# Mutations in a minibinder against 4-diphosphocytidyl-2-C-methyl-D-erythritol kinase

The target was 4-diphosphocytidyl-2-C-methyl-D-erythritol kinase from Bacillota.

Target sequence: MKLKAYAKINLSLDVKGKRKDGYHELDMIMVPIDLYDLVNIELATEDRFTCNVEGLAMDSSNTVVKAATLMREVYHLDQKFHIHVEKNIPAQAGLAGGSSDGAAVMRGIRELCKLDVPIEELAMLSKRVGADVPFCVMAKSAVVQGIGEYITPFDVHCDFDILLVKPPMGVSTQQAFSMLDFSKCAHPSSMAVRKCLEEDRFEELAHCMGNSLEYSAFQLVSDIAKIKTELSEAGFEVVLMSGSGSTVFALTRNQALLNTQAEKMKAKGYFVAKTKIVKE

Starting binder sequence: MKELVKELKEELKELKELAKKALKENDEDKIKEVRKKAYKLVLKLYHLAYKYKVKIDDDDDDDDDDEEEFDLAIELAEEAQDVAEKLNR

Backbone model:
């Protein structure tokens, strides 16, 4: 069985405050995008977890291993699995590649073992694997709240292309949150962004999108702000960092602009991808 | 459903005591038994949370109790999972 583990981007990210348990309260718009890892899952006589990236640990700390272990324990499964991941989503990029791999494992085991569990219930369970895993299990454009576990899907009726540009250095999500100053960072409205997406108001997105974590990430990796400025000056109306970074994305309906800037950014040695929201 | 949340909450209290005792006694058979029961309780609590979520989404009844019971079921599921994971040895 082969599954696509889609990346995501955050079209809105507001860090509302810090909870007493140390987690951050979030209000986000997340959308899956057509950049993905391939997750291969098959029944086997013993567990085997592999990937195409040398040095990436496939141990108990990996989201793939965590996901398989959790499914086996909660559903009391007798089955063993060979799971192989072909990684294409860059690490420490704000694109949730590892979380999406874990989610694909959970969905794949649900199908292989013919579990009669609603997908939303599976998403609730998945929070323990990782904060972004519930969204990746649902795999639909959504308002995401809480610490990542409250997911309200909605339909996107706004068409555009997406340019992804990532500098070589990534951002530690933990560091980005720890350096945050709630009085200085952006606090965008997820409802305003949702409304624009639902009602095909592309030009208005530029006025309501934002990401609280840019405050921290720009200090940690200065190339993020440089890329954002360069893309804005090139004519992209909407340019924002995804998640905790370091990926910057730009939205456009102008194919020539998209293609020209993709080539320019590739020539600088950045990771570059042209993509779209996954609507199915 | 509300009565079931209370029943499962009591089951969780009992499991916490059994887990504490099994770990103190270093009784591997009891540890495995309680761990299995904890994971079964995790499943029951997430299923119950899902049922409350469906009820909340299904109508516009002003029922703060349903939202409170949903939140409680999630909290209890997290606690049950904590118990189960402490017994992973």
């Amino acid at each position: 069985m082969k599954l696509k583990a889609y990346a995501k981007i955050n079209l809105s990210l507001d860090v509302k405050g810090k909870r007493k348990d140390g987690y951050h309260e979030l209000d986000m718009i997340m959308v899956p995008i057509d950049l993905y890892d391939l997750v291969n899952i098959e029944l086997a006589t013993e567990d085997r977890f592999t990937c195409n990236v040398e040095g990436l640990a496939m141990d108990s700390s990996n989201t793939v291993v965590k996901a398989a272990t959790l499914m086996r324990e909660v559903y009391h499964l007798d089955q063993k699995f060979h799971i192989h991941v072909e990684k294409n989503i860059p690490a420490q990029a704000g694109l949730a590649g590892g979380s999406s791999d874990g989610a694909a494992v959970m969905r794949g085991i649900r199908e292989l073992c013919k579990l009669d569990v609603p997908i939303e219930e599976l998403a609730m369970l998945s929070k323990r694997v990782g904060a972004d895993v519930p969204f990746c299990v649902m795999a639909k454009s959504a308002v995401v709240q809480g610490i990542g576990e409250y997911i309200t899907p909605f339909d996107v009726h706004c068409d555009f292309d997406i340019l992804l540009v990532k500098p070589p250095m990534g951002v530690s999500t933990q560091q980005a949150f720890s350096m945050l100053d709630f009085s200085k960072c952006a606090h965008p409205s997820s409802m305003a962004v949702r409304k624009c997406l639902e009602e095909d108001r592309f030009e208005e997105l530029a006025h309501c999108m934002g990401n609280s974590l840019e405050y921290s990430a720009f200090q940690l990796v200065s190339d993020i702000a440089k890329i954002k400025t360069e893309l804005s000056e090139a004519g992209f109306e909407v340019v924002l960092m995804s998640g905790s970074g370091s990926t910057v994305f730009a939205l456009t309906r102008n194919q020539a602009l998209l293609n020209t800037q993709a080539e320019k950014m590739k020539a600088k040695g950045y990771f570059v991808a042209k993509t779209k929201i996954v609507k199915e | 459903m509300k009565e079931l949340v209370k029943e499962l909450k009591e089951e969780l209290k009992e499991l916490k005591e059994l887990a504490k005792k099994a770990l103190k006694e270093n009784d591997e058979d009891k540890i495995k038994e309680v761990r299995k029961k904890a994971y079964k309780l995790v499943l029951k609590l997430y299923h119950l949370a899902y049922k409350y979520k469906v009820k909340i989404d299904d109508d516009d009844d002003d029922d703060d109790d349903d939202e409170e019971e949903f939140d409680l079921a999630i909290e209890l599921a997290e606690e049950a999972q904590d118990v189960a994971e402490k017994l992973n040895r």

All structures and binding outcomes here were computed, and none was measured experimentally.

## Trial 1: E to A at position 78

The mutant was predicted to bind much worse than the starting sequence. On binder helix 3, E78 had formed salt bridges with target K127 and R128. Alanine cannot pair with these positive charges, which probably explains why the model no longer placed the binder reliably.

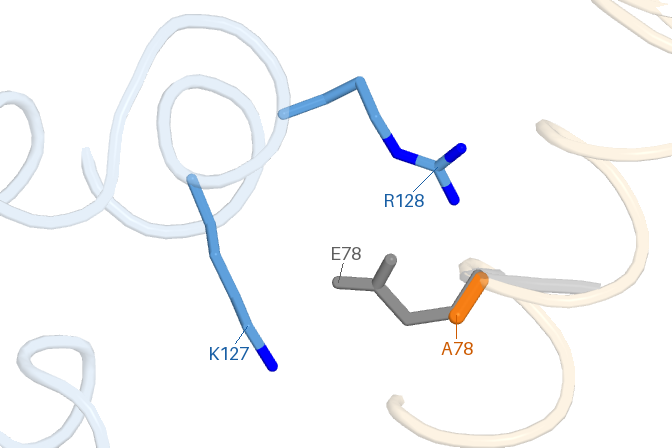
E to A at position 78, overlaid on the parent pose near target K127 and R128, with the old side chain gray, the new one orange and target residues blue. Throughout, dashed lines are the polar contacts of just the one model drawn; a bond that most other predictions lack is treated as absent in the text.

## Trial 2: Y to H at position 46 and Q to L at position 81

Predicted binding was much worse, with no dependable pose. Binder Y46, on helix 2, had rested against target M124 and L125, and binder Q81 against target R128. Histidine offers less nonpolar surface than tyrosine, and leucine lacks glutamine's polar tip, so either mutation could have been responsible.

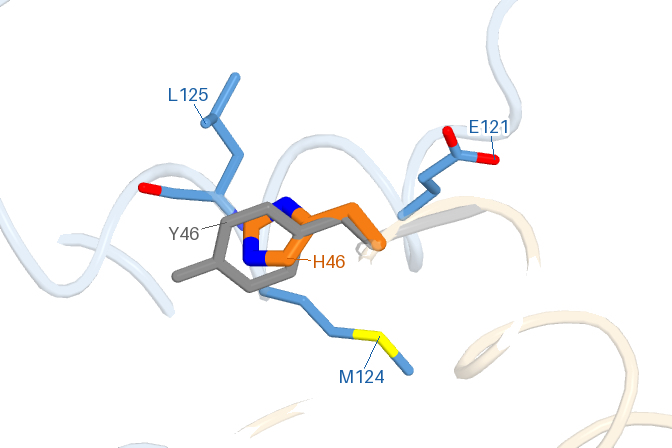
Y to H at position 46, overlaid on the parent pose near target E121, M124 and L125.

## Trial 3: K to A at position 36, Y to F at position 46 and Y to D at position 50

This combination was also predicted to bind much worse, and its placement was uncertain. Binder K36 had touched target H76, while binder Y50 had covered target P118, E120, E121 and M124. Putting aspartate beside those glutamates in place of a broad ring seems the harshest change, but its effect was not separated from shortening K36 or removing the Y46 hydroxyl.

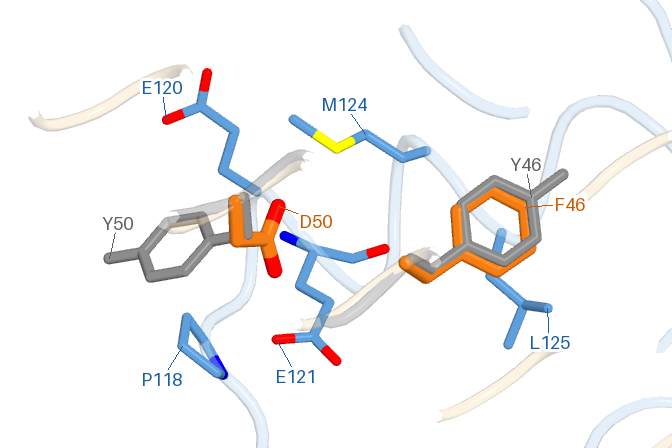
Y to D at position 50 and Y to F at position 46, overlaid on the parent pose near target P118, E120, E121, M124 and L125.

## Trial 4: A to I at position 49

The model predicted much worse binding and found no reliable arrangement. Binder A49, on helix 2, had only grazed target M124. A bulky, branched isoleucine may have crowded that residue or disturbed the binder's own packing.

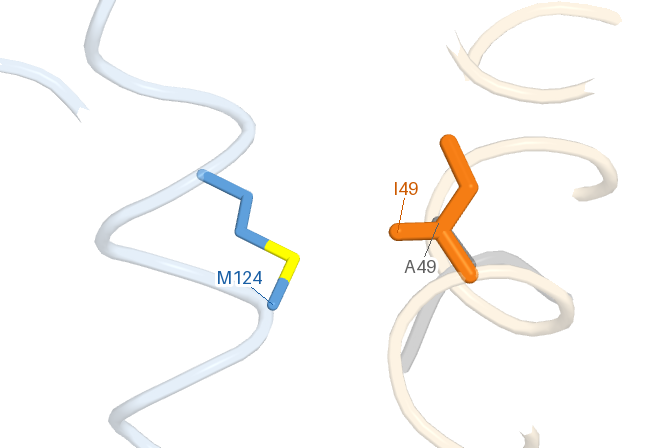
A to I at position 49, shown with target M124.

## Trial 5: E to K at position 67

This mutant was predicted to bind better and became the parent sequence. Neither residue at this helix 3 position touched the target consistently. Elsewhere, binder K36 loosened from target H76, and binder E78 lost a backbone hydrogen bond to target R128. The contacts therefore did not explain the gain, although lysine may have eased repulsion within the binder's long acidic stretch.

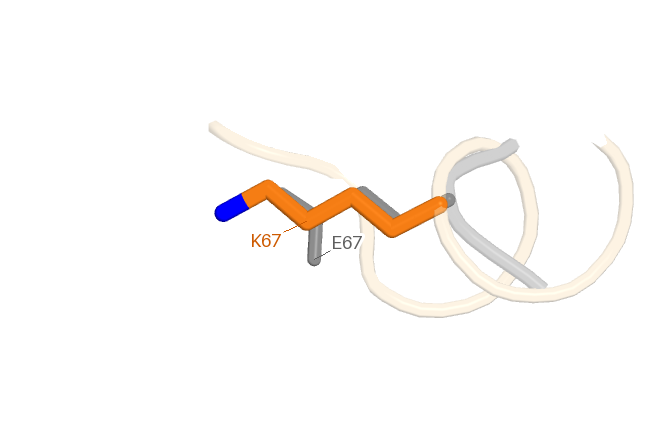
E to K at position 67, with no target residue near enough to draw.

## Trial 6: D to E at position 71 and E to A at position 78

The pair was predicted to bind much worse than the new parent sequence, leaving the pose unresolved. On helix 3, binder D71 had hydrogen-bonded to target Y150, and binder E78 had retained its salt bridge to target K127. Trial 1 made the loss of E78 the likelier cause.

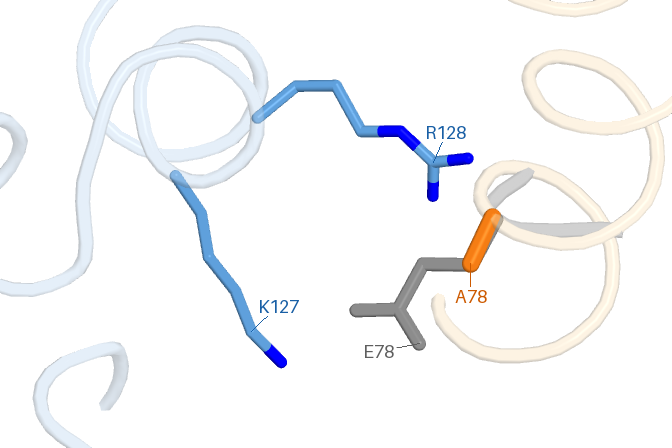
E to A at position 78, overlaid on the parent pose near target K127 and R128.

## Trial 7: Y to R at position 39 and Y to G at position 50

Much worse binding was predicted, again without a trustworthy pose. Binder Y39, on helix 2, had lain against target E73 and V74. Arginine removed that aromatic face, while glycine stripped away the Y50 ring and may have weakened the helix. Their separate costs remained unknown.

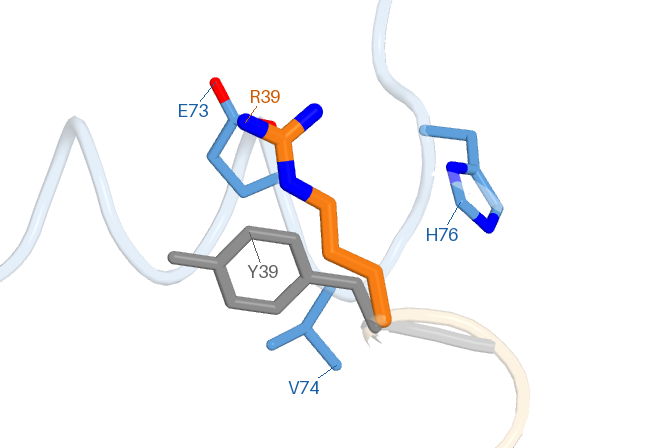
Y to R at position 39, overlaid on the parent pose near target E73, V74 and H76.

## Trial 8: E to A at position 78

Made alone in the K67 parent sequence, this mutation was predicted to bind much worse. Without the bridge from binder E78 to target K127, the model settled on no reliable complex. This mutation was thus enough to account for trial 6.

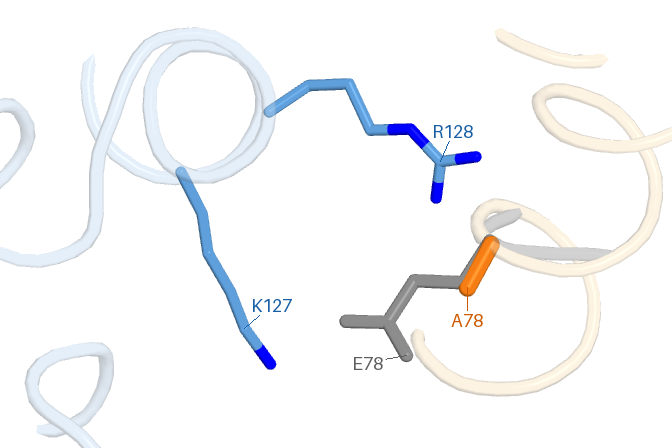
E to A at position 78, overlaid on the parent pose beside target K127 and R128.

## Trial 9: D to E at position 65

Predicted binding was about the same, and the parent sequence was kept. The mutation preserved the charge at a helix 3 position where neither side chain made lasting contact with the target.

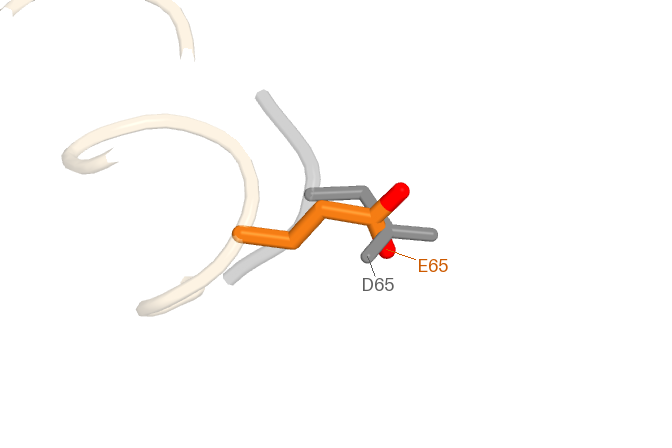
D to E at position 65, with no target residue near enough to draw.

## Trial 10: D to E at position 71

The mutant was predicted to bind about as well as the parent sequence and was not retained. The longer side chain only brushed target Y150, losing the hydrogen bond, while binder K36 regained contact with target H76. That hydrogen bond appeared dispensable here.

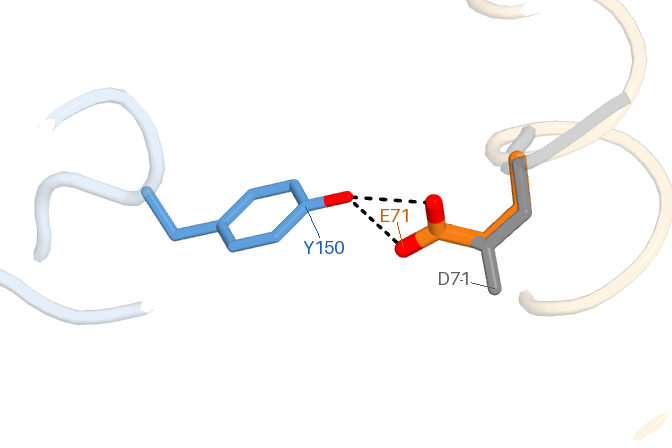
D to E at position 71, shown with target Y150.

## Trial 11: K to Y at position 36

Predicted binding was essentially unchanged, so the parent sequence stood. On binder helix 2, tyrosine settled against target H76, which lysine had only skimmed. Closer packing on this loop residue apparently added little.

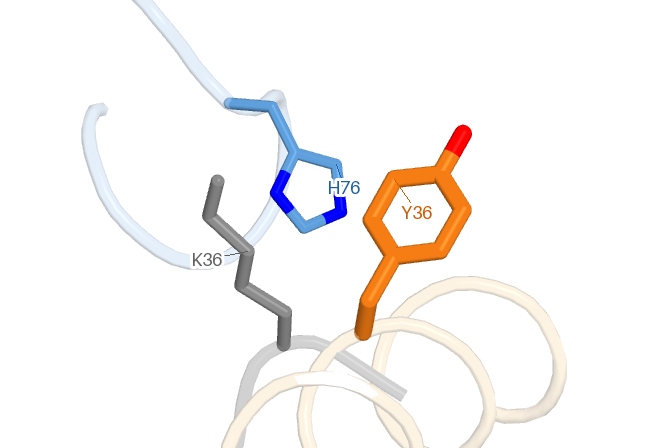
K to Y at position 36, shown with target H76.

## Trial 12: E to A at position 78 and Q to H at position 81

The double mutant was predicted to bind better and became the parent sequence. Binder A78 gave up the salt bridge to target K127 and sat against target R128. Where binder Q81 had simply packed on R128, H81 also hydrogen-bonded to it and reached target L70.

Since A78 alone had fared much worse in the same parent sequence, H81 accounted for the rescue, plausibly because its ring combines a flat packing surface with hydrogen-bonding nitrogens. H81 was never tried alone, so whether A78 helped or was merely tolerated remained open.

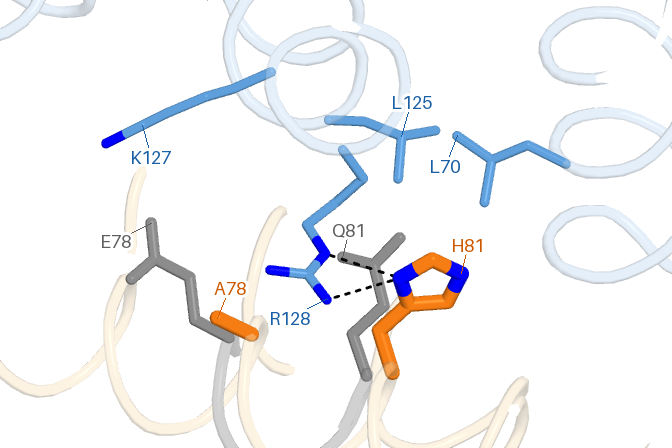
Q to H at position 81 and E to A at position 78, shown with target L70, L125, K127 and R128.

## Trial 13: K to E at position 32

The model predicted worse binding, and the mutation was dropped. Neither side chain at this helix 2 position engaged the target consistently, so contacts offered no explanation. Added negative charge may have been unfavorable in an already acidic binder.

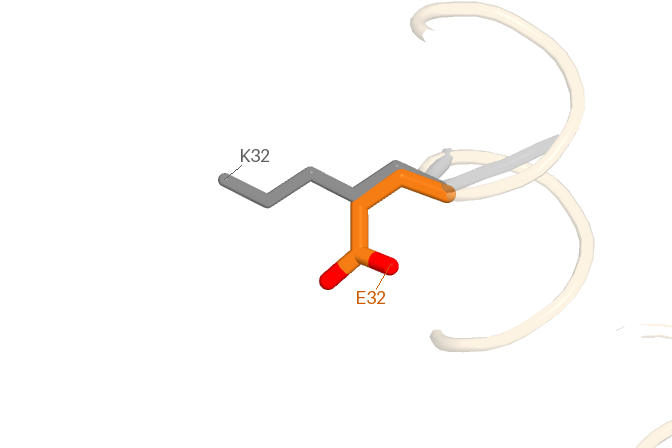
K to E at position 32, with no target residue near enough to draw.

## Trial 14: A to T at position 38, V to K at position 54 and D to P at position 60

Together these mutations were predicted to bind better, and all were kept. Binder T38 on helix 2 and P60 in a loop, like their predecessors, had no persistent target contact. Binder K54 brought a positive charge just within reach of target E120, and neighboring binder K53 gained a hydrogen bond to the backbone of target I151. These changes may have helped, but no single mutation could be credited.

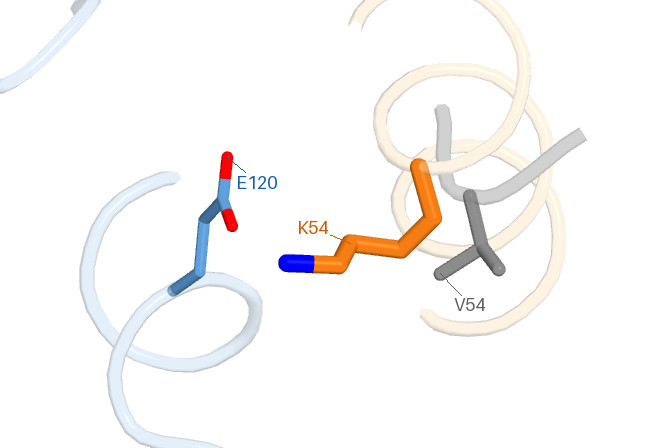
V to K at position 54, shown with target E120.

## The final design

Trial 14 gave the best design overall, carrying T38, K54, P60, K67, A78 and H81. It was predicted to bind much better than the starting sequence, with a confidently modelled interface.

Final binder sequence: MKELVKELKEELKELKELAKKALKENDEDKIKEVRKKTYKLVLKLYHLAYKYKKKIDDDPDDDDDDKEEFDLAIELAAEAHDVAEKLNR

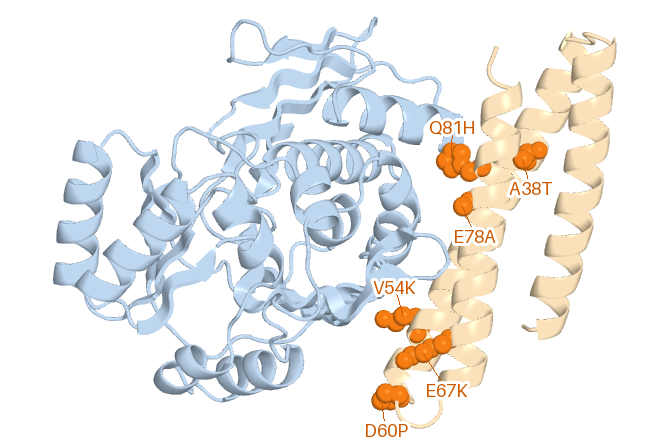
The final complex, with the target pale blue, the binder pale orange and side chains that differ from the start as orange spheres.

## What the target wants from a binder

The predictions favored large aromatic and nonpolar side chains over the target's helical surface. Binder Y39 and L43 covered target V74, while binder Y46, Y50, F70 and I74 gathered around target M124. The tyrosines were replaced only in combinations, all predicted to bind much worse, and the other positions were untested.

Polar partners surrounded this patch. In the final model, binder H47 hydrogen-bonded to target E121, and binder K53 paired with target E120. Target R128 met the ring of binder H81, the backbone of binder A78 and the acidic side chains of binder D82 and E85.

The predictions argued against isoleucine in place of the small A49, glutamate at binder position 32, and alanine at position 78 without H81. They favored lysine at position 67 despite its lack of steady target contact, and were largely indifferent to the individual mutations tried at positions 36, 65 and 71.